Designing a minibinder against a TetR family regulator

The target is a TetR family transcriptional regulator from Mesorhizobium.

Target sequence: MNDTNASPDDLKRQRILERAAKVFLAYGIQRTTMDDIAKAAEMSRPALYLLFRNKVDIYQAIALSYFDGSVATARQVLAGDGPIGERLNLLLETSMFAMMEEFMRSPHGHEILDMKNQLAGEVLADWKESMVGLVADALDRAARDSGVDLRARGYSAETLASLFWDAIEGMKARLKNLDELRVATRSLVSVVARAVTPG

Starting binder sequence: MDDIKIIIKELKKVPDLDSDEVKEMIKLLESGKFVSKWFLRSVLHIVKRAAKRSKKGEPDPQDKKYLKILLPIFKREAKKRKKKKR

Computed backbone of the complex, before any changes:
Amino acid sequence: MNDTNASPDDLKRQRILERAAKVFLAYGIQRTTMDDIAKAAEMSRPALYLLFRNKVDIYQAIALSYFDGSVATARQVLAGDGPIGERLNLLLETSMFAMMEEFMRSPHGHEILDMKNQLAGEVLADWKESMVGLVADALDRAARDSGVDLRARGYSAETLASLFWDAIEGMKARLKNLDELRVATRSLVSVVARAVTPG
Amino acid sequence: MDDIKIIIKELKKVPDLDSDEVKEMIKLLESGKFVSKWFLRSVLHIVKRAAKRSKKGEPDPQDKKYLKILLPIFKREAKKRKKKKR
Repeated sequence: MNDTNASPDDLKRQRILERAAKVFLAYGIQRTTMDDIAKAAEMSRPALYLLFRNKVDIYQAIALSYFDGSVATARQVLAGDGPIGERLNLLLETSMFAMMEEFMRSPHGHEILDMKNQLAGEVLADWKESMVGLVADALDRAARDSGVDLRARGYSAETLASLFWDAIEGMKARLKNLDELRVATRSLVSVVARAVTPG
Repeated sequence: MDDIKIIIKELKKVPDLDSDEVKEMIKLLESGKFVSKWFLRSVLHIVKRAAKRSKKGEPDPQDKKYLKILLPIFKREAKKRKKKKR
């Protein structure tokens, strides 16, 4: 959750979403009621309904908050110093693995991850579009800084960024162990980093 | 704030991360409220994982590299947050 420019109303909303997320992780989305969320957020049910239509609306707001925070962090990491491969590995740690590990430690985290396409598909699509753009910009900059002509090599930074995220989605579908996934993504990062550097 | 205390405790469990960068990060964390919750969550993730691997005798050389990237970002976020509150 990103609170860098938050208004007082944004901070209240963020606190509600944080409390709701804990309830969802502990008890599952299907069993959680709006009354449960209102109790966890220490507010009345009518007051909660003024802000959110139903629990799916709250789930979507939680997802948006998580994804906005990850994009903000990704922008900082990719704009930073250091070799492009190390920045891409850190990007995956901060924008993907941190969330996956949090959800997998929770009693209902796998259920919640399985339902995200159903309940938050537009937020996820927007997130992916943002991430493809950020990675493409970073790869393009790394190539320019290194004097590498990507077009002469037969690809664009945008194509590499799209391939990067598509490969990760395929790996996530195949590899259930996070340590194995981390090893596989580090190999992918190595390939992508070499694609934009000399030699 | 609870995340800040946890981060500091976990950093102390990893001798491989004992550096001037880590000491500076701890000082900034102890000063209070200059970073976003999402950035703190990211740092917590990196540090918890490093501590777990160090306990198992399987340190990951990447963890020090991650902190070297994160520290300048942390300084900028703390500075930006202080400026925005004015």

None of these binders has been made or tested, and every structure and binding effect described here is a computed prediction.

The first trial changes the binder's Trp38 to Arg, Arg41 to Leu, Arg76 to Ala and Arg81 to Ile. Trp38 rests on target Tyr66 and Gly69, Arg41 and Arg81 form salt bridges with target Glu102 and Asp3, and Arg76 grazes target Gln76. Is predicted binding stronger or weaker than for the starting design, our first parent? Much weaker. The variant has no reliable bound structure. Removing an aromatic contact along with the salt bridges may cost too much, though no single mutation can be blamed.

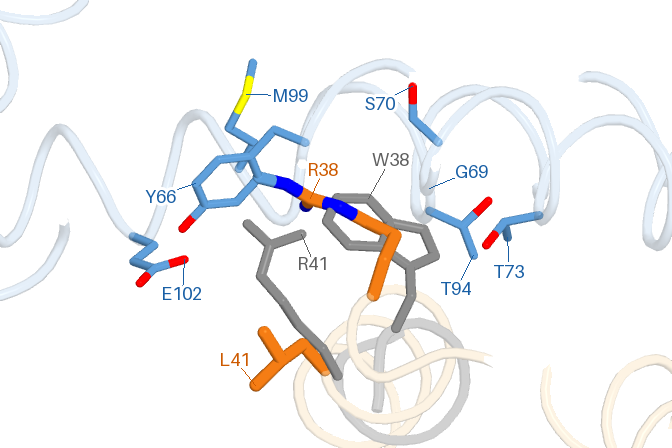
Trp38 to Arg and Arg41 to Leu near target Tyr66, Gly69 and Glu102, with old side chains gray, new ones orange and target residues blue. Here and below, any dashes link polar atoms that lie close in one sampled model; the text follows the consensus of the predictions, so the two can differ.

Binder Arg49, in helix 3, lies against target Arg182 and near target Arg186, both positive like itself. Is Arg49 to Lys likely to strengthen binding? No, it is probably neutral, and the parent stays. Lysine finds a salt bridge with target Glu101 but remains near target Arg182, while binder Arg41 loses its salt bridge and binder Tyr66 its hydrogen bond. Gains and losses seem to cancel.

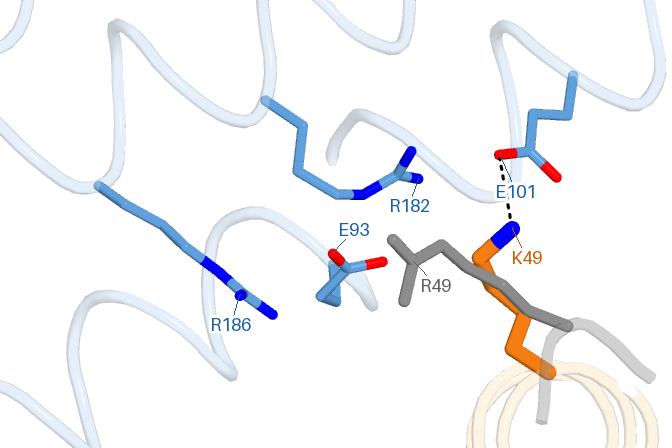
Arg49 to Lys, with target Glu93, Glu101, Arg182 and Arg186.

In helix 4, binder Lys65 both leans on target Glu86 and forms a salt bridge with it. With Lys65 to Leu, does the binder gain or lose affinity? It is predicted to lose affinity. Leucine still touches the glutamate but cannot pair with its charge, which probably explains the loss. Binder Gln62 also slips off target Arg186.

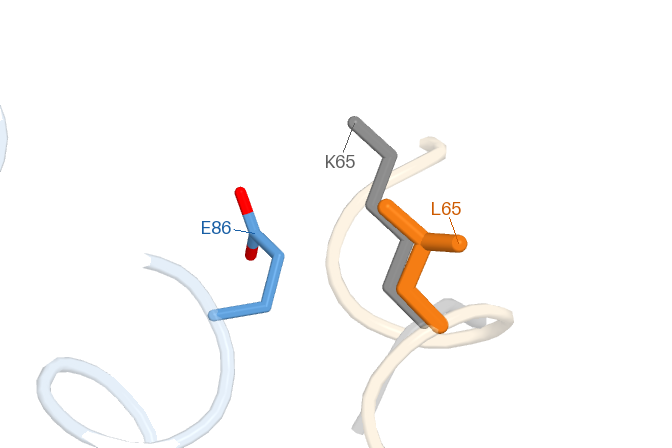
Lys65 to Leu, beside target Glu86.

The next trial combines Arg49 to Glu, Leu70 to Arg, Arg76 to Met and Arg81 to Lys. In the parent, these binder residues meet target Arg182, Leu90, Gln76 (only faintly) and Asp3, respectively. What does this do to binding? It is predicted to become far weaker, with no dependable placement on the target. Putting a charge against the nonpolar target Leu90 is a plausible cause, but the other mutations may share the blame.

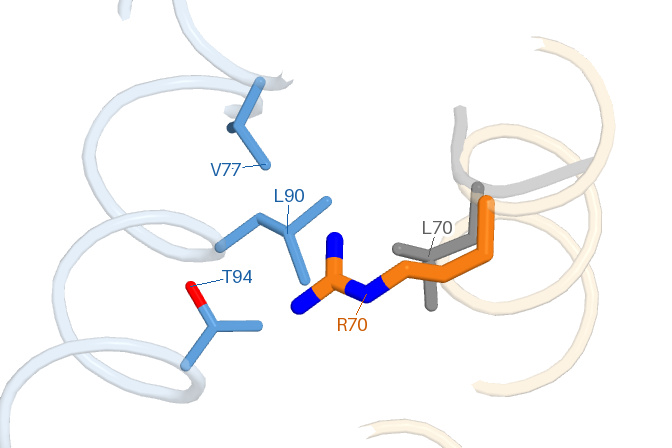
Leu70 to Arg, overlaid on the parent's pose, with target Val77, Leu90 and Thr94.

Binder Ile69 fits against target Glu86, Arg87 and Leu90. Would you expect Ile69 to Val to bind more strongly or more weakly? More weakly, in the prediction. Valine, one carbon smaller, reaches only target Leu90, and binder His45 loses some packing too. The site appears to need isoleucine's reach as well as its nonpolar character.

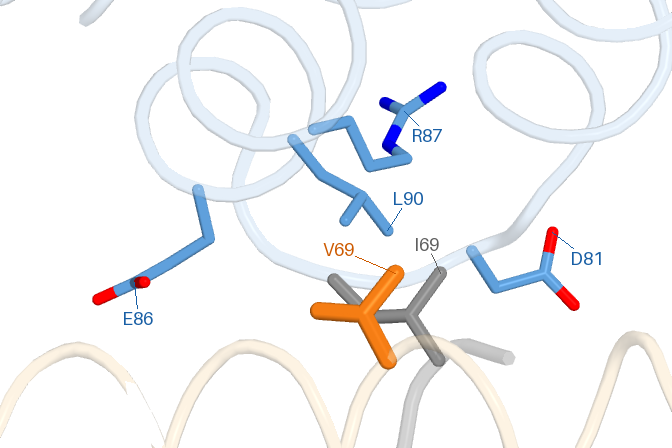
Ile69 to Val, with target Glu86, Arg87 and Leu90.

The binder's Tyr66 covers target Asn89, Leu90 and Glu93 and hydrogen bonds to target Arg186. Is Tyr66 to Val likely to help? No, it probably weakens binding greatly. No convincing complex emerges. A short, branched side chain presumably cannot cover the surface that the ring does.

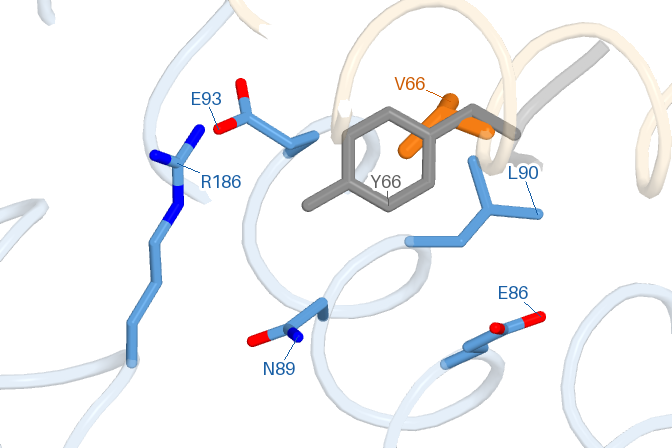
Binder Tyr66 to Val, with target Asn89, Leu90, Glu93 and Arg186.

Now the binder takes Ser42 to Asn, Ile46 to Met, Gln62 to Arg and Ile73 to Glu together. Ser42 touches target Thr94, Ile46 target Leu90 and Glu93, Gln62 target Arg186, and Ile73 target Gln76 and Val77. Is affinity gained or lost? Much of it is predicted to be lost, and the binding position becomes uncertain. Glutamate beside a valine and arginine beside another arginine both look unfavorable, although neither is tried alone.

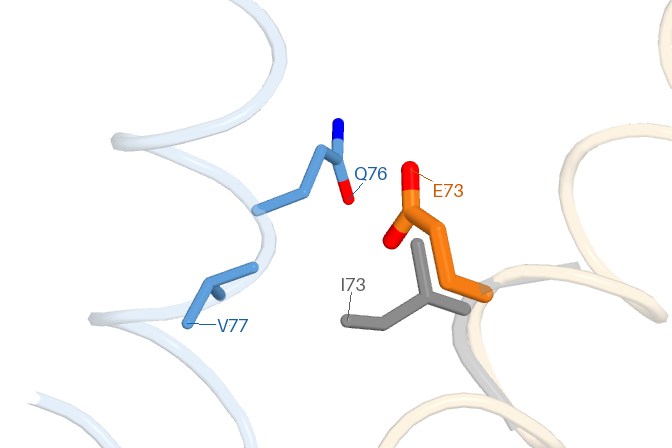
Ile73 to Glu, overlaid on the parent's pose, with target Gln76 and Val77.

Back in helix 3, binder Trp38 sits on target Tyr66 and Gly69. What consequence does Trp38 to Tyr have? Essentially none for predicted binding, so the parent is kept. Tyrosine adds contact with target Ser70 and Thr73 and hydrogen bonds to the backbone of target Thr94. Meanwhile, binder Arg41 loses its salt bridge and binder His45 some packing, which may offset the gain.

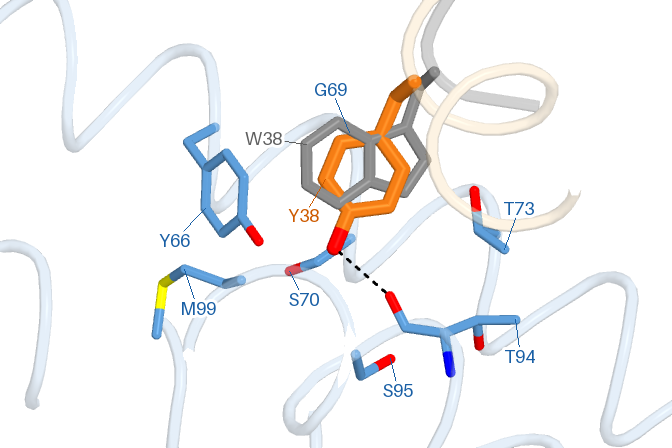
Trp38 to Tyr, with target Tyr66, Gly69, Ser70, Thr73 and Thr94.

Consider Ser36 to Gln, Arg49 to Met, Asp60 to Pro and Arg81 to Phe. Binder Ser36 brushes target Asn2, Arg49 lies on target Arg182, and Asp60 and Arg81 form salt bridges with target Arg186 and Asp3. Stronger or weaker? Predicted binding is far weaker, without a trustworthy docked structure. The new side chains cannot make those salt bridges, and proline may reshape its loop, but these effects cannot be separated.

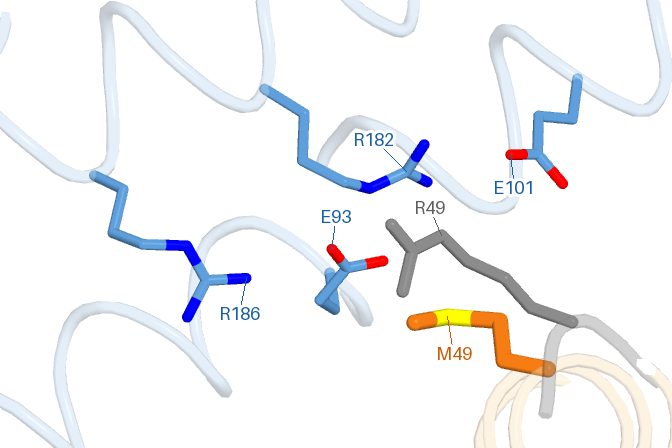
Arg49 to Met, with target Glu93, Glu101, Arg182 and Arg186.

Is Trp38 to Phe, again replacing the binder's ring on target Tyr66 and Gly69, likely to strengthen binding? Yes, likely, and this variant becomes the parent. Phenylalanine keeps those contacts and adds target Ser70 and Thr73, while binder Phe39 also settles on target Thr73. Binder Arg41 loses its salt bridge. A smaller ring seems to fit well here. Since tyrosine covers the same residues without a net benefit, its hydroxyl may carry a cost, perhaps that of shedding water.

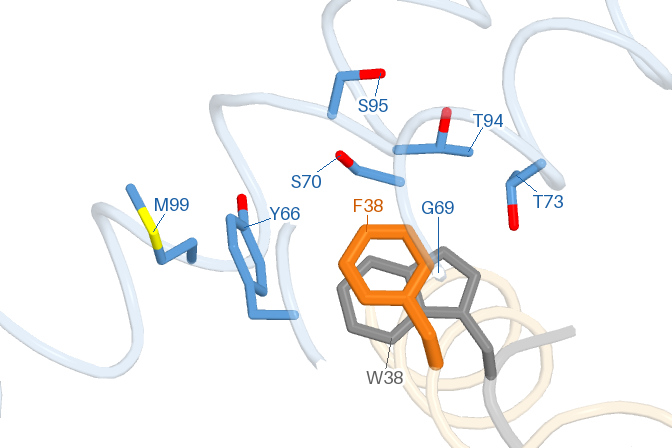
Trp38 to Phe, with target Tyr66, Gly69, Ser70 and Thr73.

Binder Arg49 still lies against target Arg182, with target Arg186 nearby. Does Arg49 to Tyr gain or lose affinity relative to the new parent? It loses affinity in the model. Tyrosine rests on target Glu101 and hydrogen bonds to it, leaving target Arg182. The like charges no longer meet, so the contacts do not readily explain the loss.

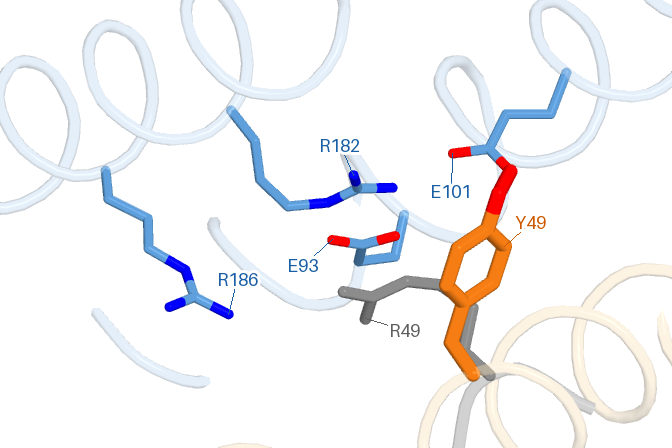
Arg49 to Tyr, with target Glu101, Arg182 and Arg186.

What follows from binder Tyr66 to Arg, at the ring that spans target Asn89, Leu90 and Glu93 and bonds to target Arg186? Predicted binding becomes much weaker, and no bound arrangement is credible. Arginine is long but also charged, and it would sit near the target's nonpolar Leu90 and positive Arg186. Taken with the valine result, this suggests a need for a broad, uncharged side chain.

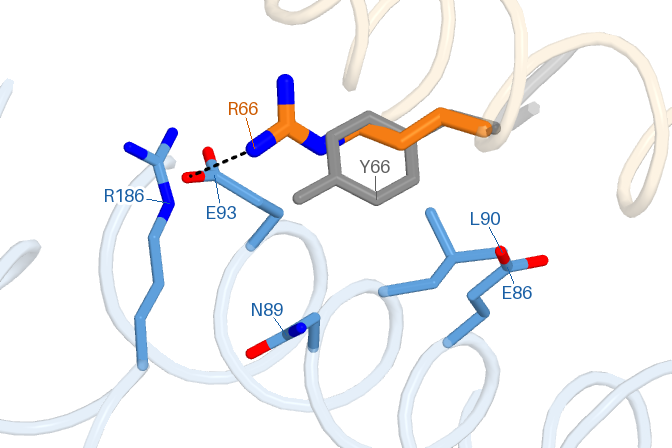
Binder Tyr66 to Arg, with target Asn89, Leu90, Glu93 and Arg186.

Binder Gln62, in helix 4, touches only target Arg186. Is the Gln62 to Met variant's binding stronger or weaker? It is predicted to be stronger, and Met62 joins Phe38 in the parent. Methionine keeps that contact and extends to target Glu86 and Asn89, and binder Arg41 regains its salt bridge with target Glu102. Even polar side chains have carbon stems, which a flexible nonpolar residue can plausibly nestle against.

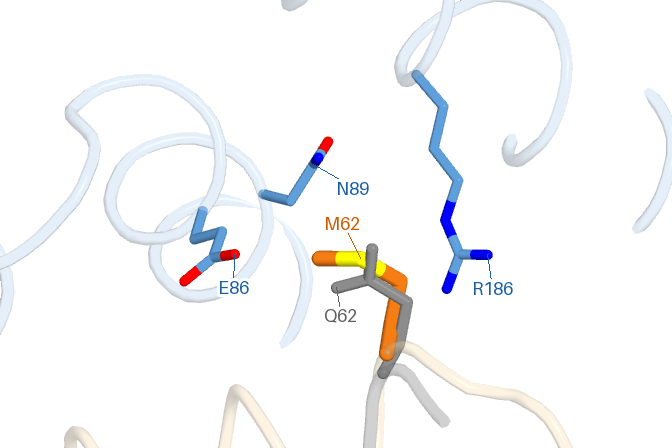
Gln62 to Met, with target Glu86, Asn89 and Arg186.

Another trial makes Phe34 to Leu, Phe38 to Gln, Arg49 to Asp and Lys84 to Thr. Binder Phe34 has no lasting target contact, Phe38 covers target Tyr66, Gly69, Ser70 and Thr73, Arg49 lies on target Arg182, and Lys84 touches target Asn5. Is binding likely to improve? No, it probably weakens sharply. Gln38 retains only target Gly69, and neither Leu34 nor Thr84 holds a contact. Asp49 pairs with target Arg182 but approaches the negative target Glu93 and Glu101. Lost packing and new repulsion may both contribute.

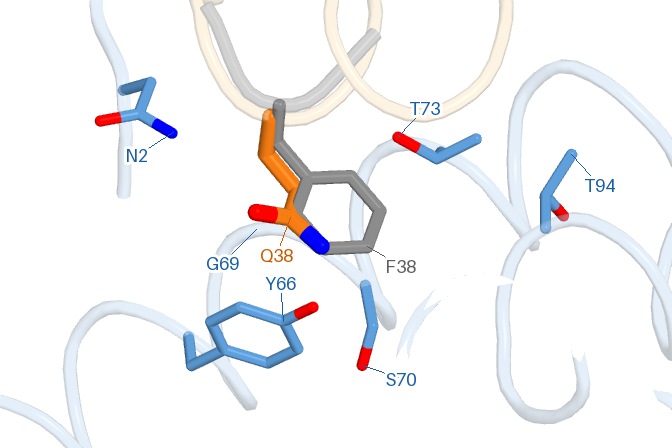
Phe38 to Gln, with target Tyr66, Gly69, Ser70 and Thr73.

Next come binder Lys37 to Glu, Lys65 to Met, Tyr66 to Phe and Leu70 to Tyr. The lysines form salt bridges with target Glu18 and Glu86, Tyr66 covers target Asn89, Leu90 and Glu93, and Leu70 also meets target Leu90. Does affinity rise or fall? It is predicted to fall steeply, leaving no reliable complex. Neither salt bridge can survive, and Glu37 would face a like charge. The result cannot tell us what each mutation does alone.

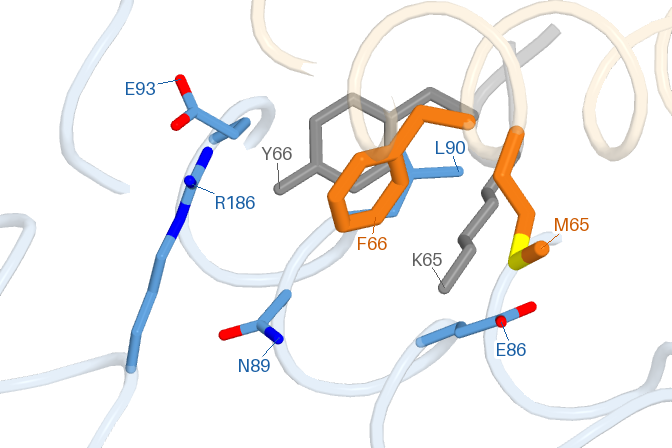
Binder Tyr66 to Phe and Lys65 to Met, overlaid on the parent's pose, with target Glu86, Asn89, Leu90 and Glu93.

Now take binder Glu30 to Lys, Gly32 to Ile, Ser42 to Ala and Tyr66 to Phe. Glu30 and Gly32 make no consistent target contact, Ser42 touches target Thr94, and Tyr66 covers target Asn89, Leu90 and Glu93 while bonding to target Arg186. What happens to binding? It is predicted to become much stronger, and all four mutations are kept. Lys30 and Ile32 remain off the interface, Ala42 stays on target Thr94, and Phe66 preserves the ring's packing without the hydrogen bond. Shedding hydroxyls may make these surfaces easier to bury, or the binder's fold may be steadier. The contacts do not explain so large a gain, and no one mutation earns the credit.

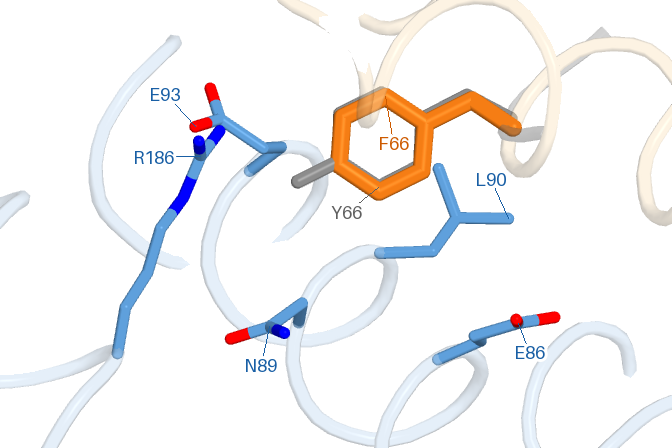
Binder Tyr66 to Phe, with target Asn89, Leu90, Glu93 and Arg186.

This variant is the best overall, with predicted binding far stronger than at the start and a confidently modelled interface. It carries Glu30 to Lys, Gly32 to Ile, Trp38 to Phe, Ser42 to Ala, Gln62 to Met and Tyr66 to Phe.

Final binder sequence: MDDIKIIIKELKKVPDLDSDEVKEMIKLLKSIKFVSKFFLRAVLHIVKRAAKRSKKGEPDPMDKKFLKILLPIFKREAKKRKKKKR

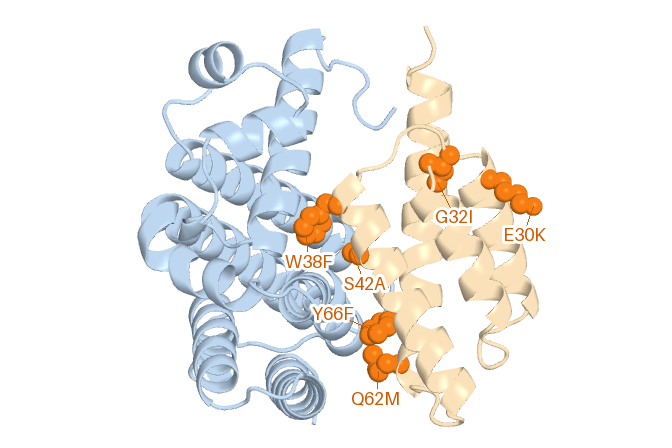
The whole final complex, with the target pale blue, the binder pale orange and side chains that differ from the start as orange spheres.

For this target, the predictions favor nonpolar packing from binder helices 3 and 4, flanked by salt bridges. Binder position 38 does best with phenylalanine against target Tyr66, Gly69, Ser70 and Thr73. Position 66 suits an aromatic ring over target Asn89, Leu90 and Glu93, apparently with no need for a hydroxyl. Methionine is favored at 62, isoleucine at 69, and lysine at 65 opposite target Glu86. Position 49, between target charges of both signs, accepts arginine or lysine.

The best design also has a small Ala42 on target Thr94, His45 bonded to target Glu93 and Glu101, nonpolar Ile46, Leu70 and Ile73, and salt bridges from Lys37 and Asp60 to target Glu18 and Arg186, though none of these is varied alone. The predictions argue against shrinking binder position 69, putting valine or arginine at 66, removing the charge at 65, or placing tyrosine at 49.